The binder covers a largely helical surface of NifW, a nitrogenase-stabilizing protein from Vibrio. One helix offers lysines and an arginine around an isoleucine, with a glutamate nearby. A second helix and the connecting loop offer polar side chains and backbone groups for hydrogen bonding.

Target: MTESDIEVRISELEHAEDFLRFFQIDFDPELVRVKRIQLLRLFHHILNSFSQPLQHQEYRKALKIAYRQLENGNELAFKASDCQGCSECDD

Starting antibody Fv: VH: EVQLVQSGAEVKKPGSSVKVSCKASGYTSTDYLIHWVRQAPGQGLEWIGEIDVDDGDTKYNQKFKDRATLTVDKSTSTAYMELSSLRSEDTAVYYCARKDLTPFLFGMDVWGQGTLVTVSS VL: DIQMTQSPSSVSASVGDRVTITCKASQSVSNRLAWYQQKPGKSPKLLIYKAGGLESGVPSRFSDSGSGTDFTLTISSLQPEDFATYFCQQTYQYPYTFGGGTKVEIK

Structure prediction before any mutation:
């Protein structure tokens, strides 16, 4: 019930700023405008650290961590074997 | 170096409560979860729950949800597991373990040394 | 809950032998399957952080295979320090569940 509701709400979001506003995460608009693709890639990768079912709080935590990493200029930490052939690791 | 250090062994009466501590050191970030797992003598591992050390959010195995309470003191980097209404079958070694929120890391990479809790009548 | 069925429950083998341990999930867990080694009196140690993922510092004689529901852990040439109990764990969905364990005895 609540899981499928969050998935529907998530599917309606298009831009990185929409996600940040939906999850009520304060952000620097210029940083996000310049790096929105990278933020969304970080967000989706970090979701792979969470278990099913993904609920509101898992999505919010993943996005918060993704934004924090983007803000700090950090590259996403991967296990070496997980990044082989992964275009998103290279940007 | 990342370490989890747990409080010492405890002997408890049935019906009482126990609170086990798990102090984390060597971290520069709060982007991890502390999991609690127990192992009865000569038996397998059983997941109790998890806590996000950044915001205190918890998930519980439904088996324990009415008796277990997970908390964190962010200022001391210490997580706690309290188990109430103890029974003899709660006799086990209780572990805390870290799950880093690194993408594709699906296991618990750092474990505490364990805390033996003995419940005897 | 996802049940993790591990076999065999124990195995006796000689140094240098190939040992294979299996873990079956009652439903798909994708690649979210970890393996642990536990020596007597010690806490578990992560060996395989996901299906296909050998944890850093783990000897290359340890390997794994499988996805979905059927998983294996293989020790290609058993060493004396590999005497331990091995557990699989799924982290696909809550509650997390472990296999019953496989005790590897070196004789």

Every complex here is a computer model, and every outcome is predicted from such models rather than measured. Numbering is sequential along each chain. Binder residues are marked heavy or light, and unmarked residues belong to the target.

## Step 1: Light 32, 93 and 94

We begin with light Arg32Lys/Gln93Ser/Tyr94Leu. The arginine hydrogen-bonds to the Phe50 backbone, the glutamine grazes Ser51 and Gln52, and the tyrosine rests on Ser51. The prediction lists their joint effect on binding as favorable, and this design becomes the running best.

Light Lys32 keeps the Phe50 bond and also engages Asn48, light Ser93 settles against Gln52, and light Leu94 adds a backbone-to-backbone bond with Gln52. A closer fit to the target's loop probably helps, though no single edit can be credited.

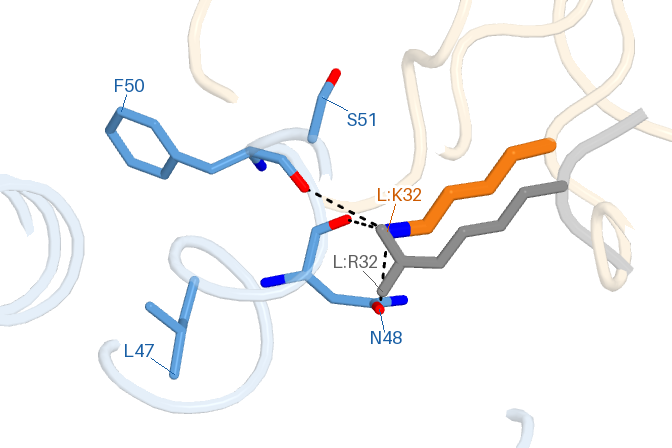
Light Arg32Lys, with the old side chain gray, the new one orange, and target Leu47, Asn48, Phe50 and Ser51 blue. Dashes in these pictures mark polar contacts in a single prediction; a bond that most other predictions lack is treated as absent in the text.

## Step 2: Light 92, 93 and 94

Light Tyr92Leu/Ser93Glu/Leu94Arg replaces residues that all contact Gln52, the leucine also touching Ser51. Taken together, these edits appear in the model to disfavor binding strongly, and they are dropped.

Light Leu92 preserves its contacts, but light Glu93 hardly reaches the loop. Light Arg94 bonds to Ser51 and pairs with Glu58, while its backbone bond to Gln52 and the salt bridge from heavy Lys59 to Glu58 disappear. The new ion pair may cost more than it supplies.

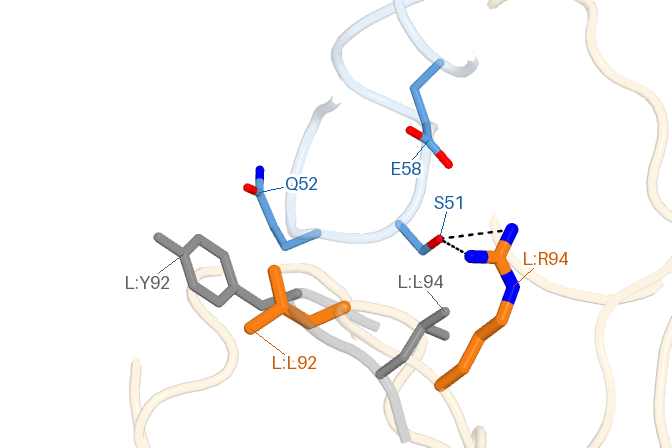
Light Tyr92Leu/Leu94Arg beside Ser51, Gln52 and Glu58.

## Step 3: Heavy 52

Heavy Asp52Phe removes an aspartate that lies against Lys61 and forms a salt bridge with it. If this edit goes ahead, the running best is expected to be outperformed, so it is carried forward.

The ring contacts both Lys61 and Ile65. Covering the lysine's hydrocarbon stem and the isoleucine plausibly outweighs the lost charge pairing, even though heavy Asp55 also releases Lys61. Farther away, light Glu55 gains a salt bridge to Lys79.

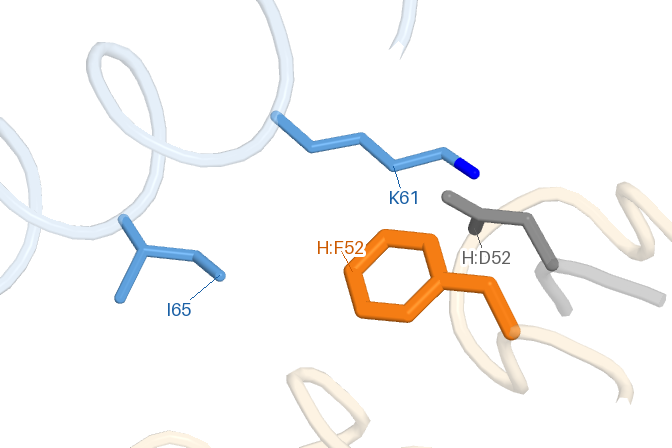
Heavy Asp52Phe beside Lys61 and Ile65.

## Step 4: Light 92

Light Tyr92Phe removes the hydroxyl from a residue that leans on Gln52 and bonds with it backbone to backbone. On evaluation, this binder is predicted to bind about as strongly as the running best, which stays. Both contacts survive, suggesting that the hydroxyl contributes little.

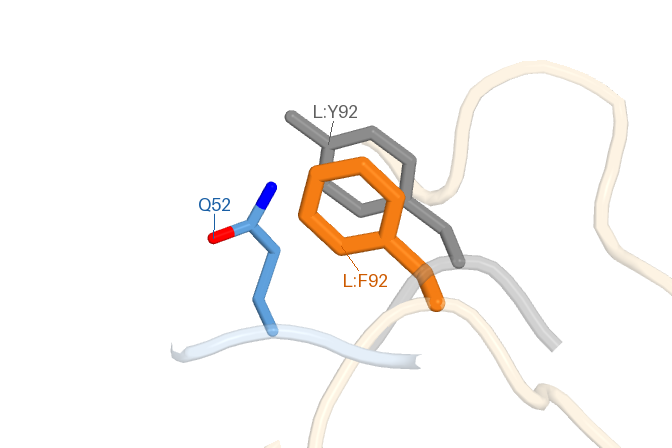
Light Tyr92Phe beside Gln52.

## Step 5: Light 55

Light Glu55Tyr replaces the framework glutamate paired with Lys79. Applied to this binder, it is predicted to be neutral for binding and is not kept. The tyrosine finds no stable partner, and light Tyr49 also loses Lys79, so that contact seems dispensable.

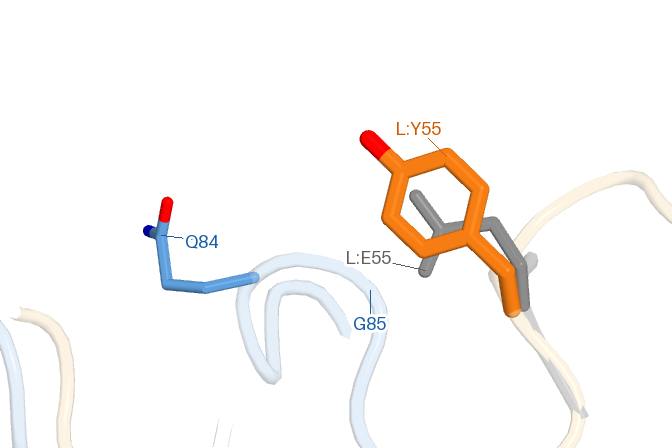
Light Glu55Tyr near Gln84 and Gly85, with the old binder overlaid on the new pose.

## Step 6: Heavy 54 and 59, light 32

Heavy Asp54Arg/Lys59Leu comes with light Lys32Ser. Heavy Asp54 pairs with Lys64 and Arg68, heavy Lys59 engages Gln55 and Glu58, and light Lys32 holds Asn48. The computed verdict is a probable impairment, and a large one, so the running best stands.

The model cannot place this variant reliably, leaving its contacts unknown. An arginine facing positive residues could be repelled, and losing the lysines could remove polar anchors, but these effects cannot be separated.

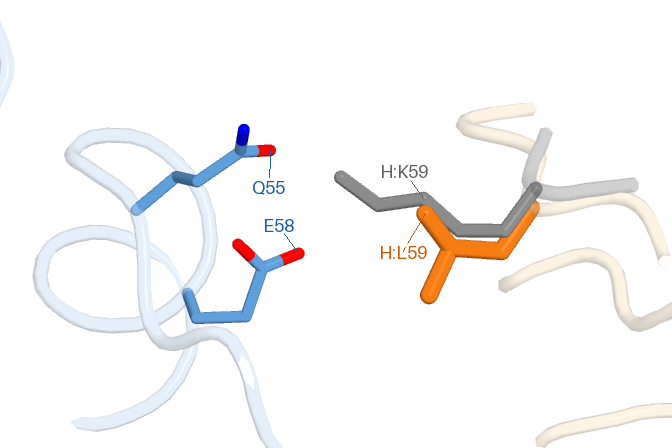
Heavy Lys59Leu near Gln55 and Glu58, with the variant overlaid on the earlier pose.

## Step 7: Light 94

Light Leu94Arg now comes alone, replacing the leucine that touches Ser51 and bonds to the Gln52 backbone. Its predicted effect on binding is strongly unfavorable, and leucine stays.

The arginine hydrogen-bonds to Ser51, but the Gln52 bond is lost, and heavy Lys59 releases Gln55 and Glu58. As in step 2, a long, positive side chain here seems to disrupt both the loop contact and the lysine's network.

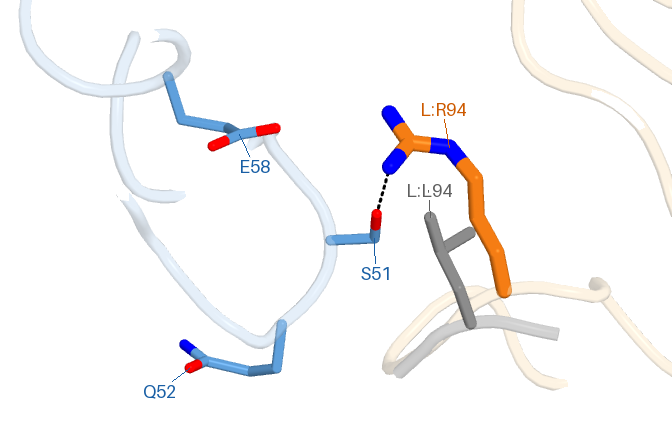
Light Leu94Arg beside Ser51, Gln52 and Glu58.

## Step 8: Heavy 103, light 30 and 96

Heavy Pro103Ser joins light Ser30Gly/Tyr96Leu. The proline rests on His45 and Phe78, light Ser30 has no lasting contact, and the tyrosine touches and hydrogen-bonds to Ser51. Taken as a set, the edits appear to favor binding in the model, and all are carried forward.

The new residues make little or no contact, but their neighbors adjust. The heavy Leu101 backbone bonds to Ser49, while heavy Thr102 switches its backbone bond from Ser49 to His45 and meets Gln69. Removing proline may let this loop settle better, although that edit is never tested alone.

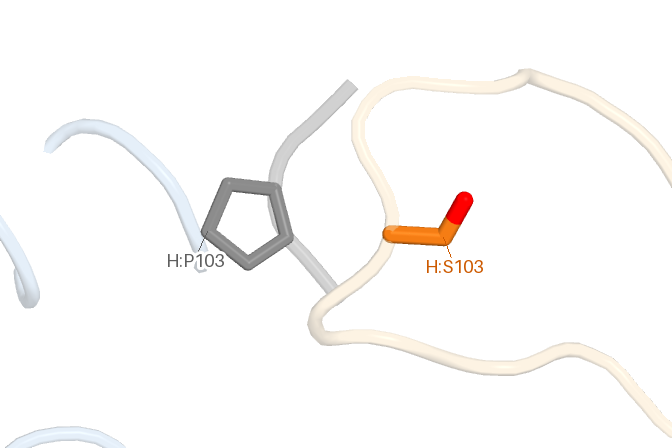
Heavy Pro103Ser, with the old binder overlaid on the new pose and no target residue near enough to draw.

## Step 9: Heavy 31, 59 and 102

In heavy Asp31Tyr/Lys59Glu/Thr102Ser, the outgoing aspartate touches Ile65 and pairs with Arg68, the lysine holds Gln55 and Glu58, and the threonine contacts His45, Ile46 and Gln69. If these edits go ahead, the running best is predicted to remain the better binder, so they are dropped.

The binder shifts on the target. Heavy Tyr31 keeps the packing without the salt bridge, heavy Ser102 bonds to Gln69 through its backbone, and heavy Glu59 sits near Glu58. Turning attraction into repulsion there is a likely contributor.

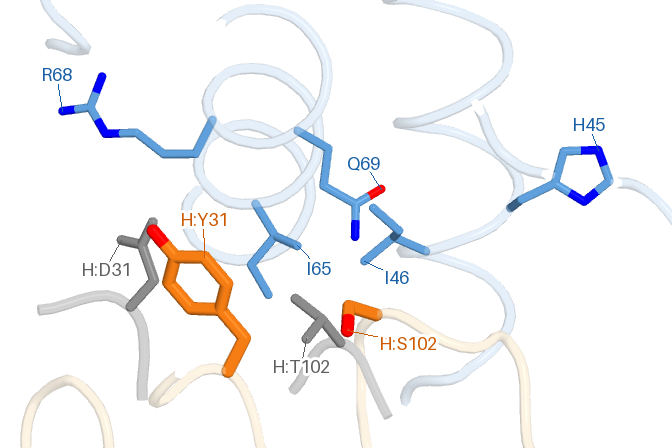
Heavy Asp31Tyr/Thr102Ser among His45, Ile46, Ile65, Arg68 and Gln69.

## Step 10: Heavy 99 and 104, light 92

Heavy Lys99Leu/Phe104Gly accompanies light Tyr92Phe. The lysine only brushes Ser49, heavy Phe104 lies against His45 and Leu76, and the tyrosine holds Gln52. Once evaluated, the variant is expected to bind about as well as the running best, which is retained.

Heavy Leu99 remains marginal, light Phe92 keeps Gln52, and heavy Gly104 gives up the ring's packing. The contacts do not explain why that loss goes unpenalized.

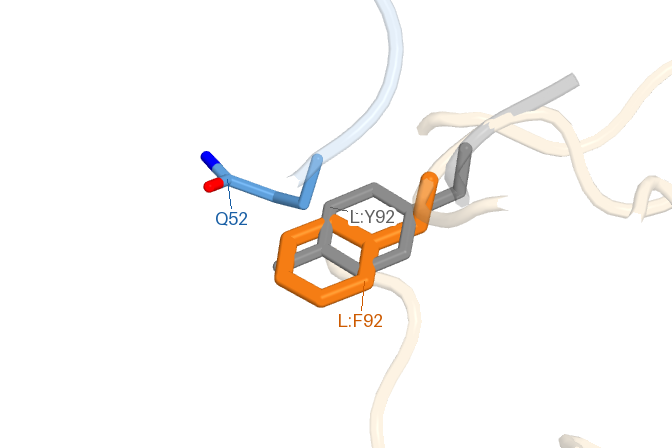
Light Tyr92Phe next to Gln52.

## Step 11: Heavy 104, light 91 and 92

Heavy Phe104Gly returns with light Thr91Leu/Tyr92Phe. The aromatic residues start with the same contacts as before, and the threonine's backbone bonds to Ser51. Applied here, the combination is predicted to be neutral and is set aside.

Heavy Gly104 again loses its packing, while both light positions keep their backbone bonds. Such bonds need no particular side chain, which may explain the light chain's tolerance.

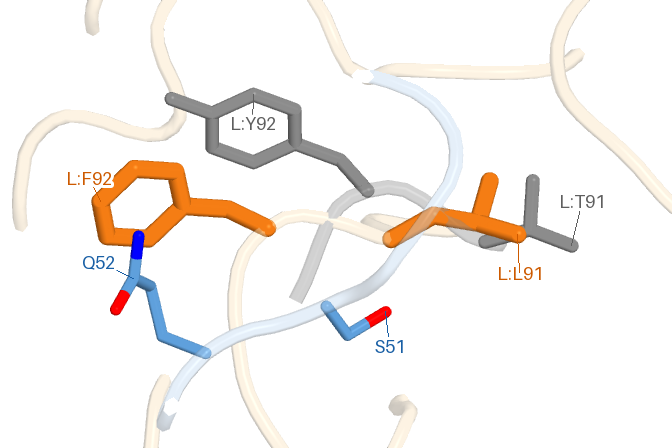
Light Thr91Leu/Tyr92Phe beside Ser51 and Gln52.

## Step 12: Heavy 102

Heavy Thr102Val swaps a hydroxyl for a methyl in a residue that touches Ile46 and Gln69 and bonds to His45 through its backbone. The forecast for binding is a probable wash, and threonine stays. Valine loses Ile46 but retains His45 and Gln69, so the hydroxyl seems unnecessary.

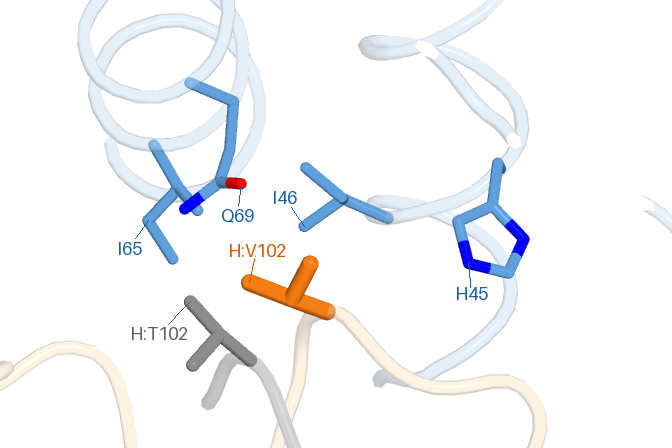
Heavy Thr102Val among His45, Ile46, Ile65 and Gln69.

## Step 13: Light 92 again

Light Tyr92Phe is tried alone on the present running best, where the tyrosine still holds Gln52. The prediction lists its effect as essentially null, and it is not adopted. Packing and backbone bond both persist, again implying little role for the hydroxyl.

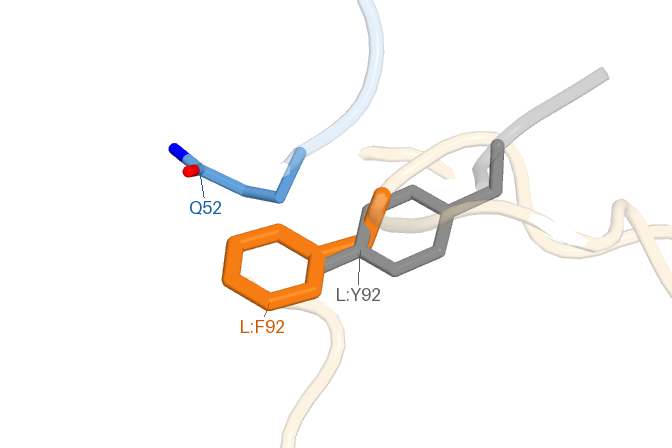
Light Tyr92Phe with Gln52.

## Step 14: Heavy 103

Heavy Ser103Thr adds a methyl to a serine that skims His45 and Ser49. Taken on its own, it appears binding-neutral in the model, so serine stays. Threonine only grazes Ser49. Heavy Leu101 and heavy Thr102 lose their backbone bonds, perhaps offset by heavy Phe104 reaching Asp82, which cautions against crediting step 8 to those bonds alone.

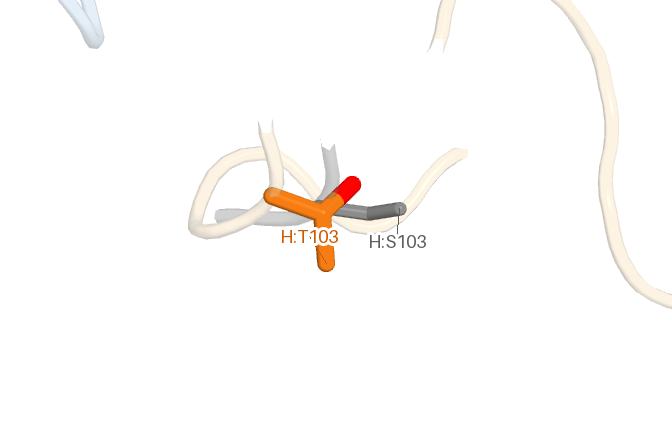
Heavy Ser103Thr, with no target residue within drawing distance.

## Step 15: Heavy 31 and 102, light 32

Heavy Asp31Leu/Thr102His comes with light Lys32Asn. The aspartate contacts Ile65 and Arg68, the threonine His45, Ile46 and Gln69, and the lysine Asn48 and Phe50. With these edits, the running best is predicted to be roughly matched, and it stays.

Heavy Leu31 lies across Lys64, Ile65 and Arg68, heavy His102 engages Gln69, and light Asn32 scarcely reaches Asn48. Broader nonpolar contact may compensate for the lost hydrogen bonds and Arg68 salt bridges.

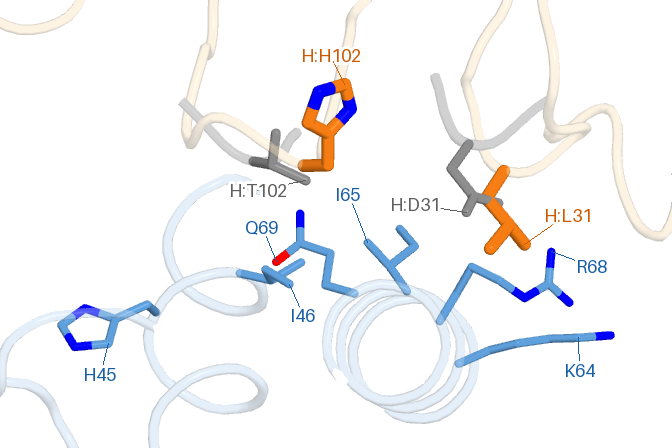
Heavy Asp31Leu/Thr102His among His45, Ile46, Lys64, Ile65, Arg68 and Gln69.

## What the target wants

The best design carries heavy Asp52Phe/Pro103Ser and light Ser30Gly/Arg32Lys/Gln93Ser/Tyr94Leu/Tyr96Leu, from steps 1, 3 and 8. It is predicted to bind far better than the start, with moderate confidence in the modelled interface.

Final design: VH: EVQLVQSGAEVKKPGSSVKVSCKASGYTSTDYLIHWVRQAPGQGLEWIGEIFVDDGDTKYNQKFKDRATLTVDKSTSTAYMELSSLRSEDTAVYYCARKDLTSFLFGMDVWGQGTLVTVSS VL: DIQMTQSPSSVSASVGDRVTITCKASQSVGNKLAWYQQKPGKSPKLLIYKAGGLESGVPSRFSDSGSGTDFTLTISSLQPEDFATYFCQQTYSLPLTFGGGTKVEIK

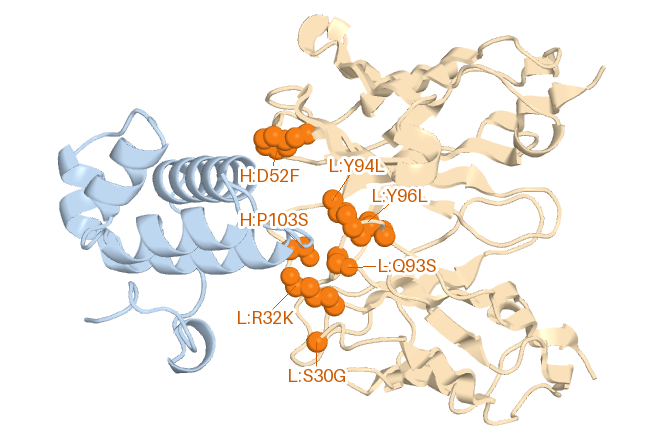
The final complex, with the target pale blue, the binder pale orange, and side chains changed from the start as orange spheres.

Along the basic helix, the predictions favor nonpolar packing flanked by complementary charges. Phenylalanine at heavy 52, over Lys61 and Ile65, is the only gain traced to a single edit. Around it, aspartates at heavy 31, 54 and 57 face positive residues, and heavy Lys59 faces Glu58. Heavy Leu101 spans Ser49, Phe50 and Ile65, though it is never varied.

Along the loop, the predictions favor backbone bonds from light 91, 92 and 94 to Ser51 and Gln52, with leucine at light 94. Light Lys32 and heavy Ser103 belong to favorable combinations, but neither appears essential, and light 55 and 92 and heavy 102 and 104 also allow some change. The clearest thing to avoid is arginine at light 94. On evidence from combined edits, the predictions also argue against reversing the charge at heavy 54 or giving up the lysine at heavy 59.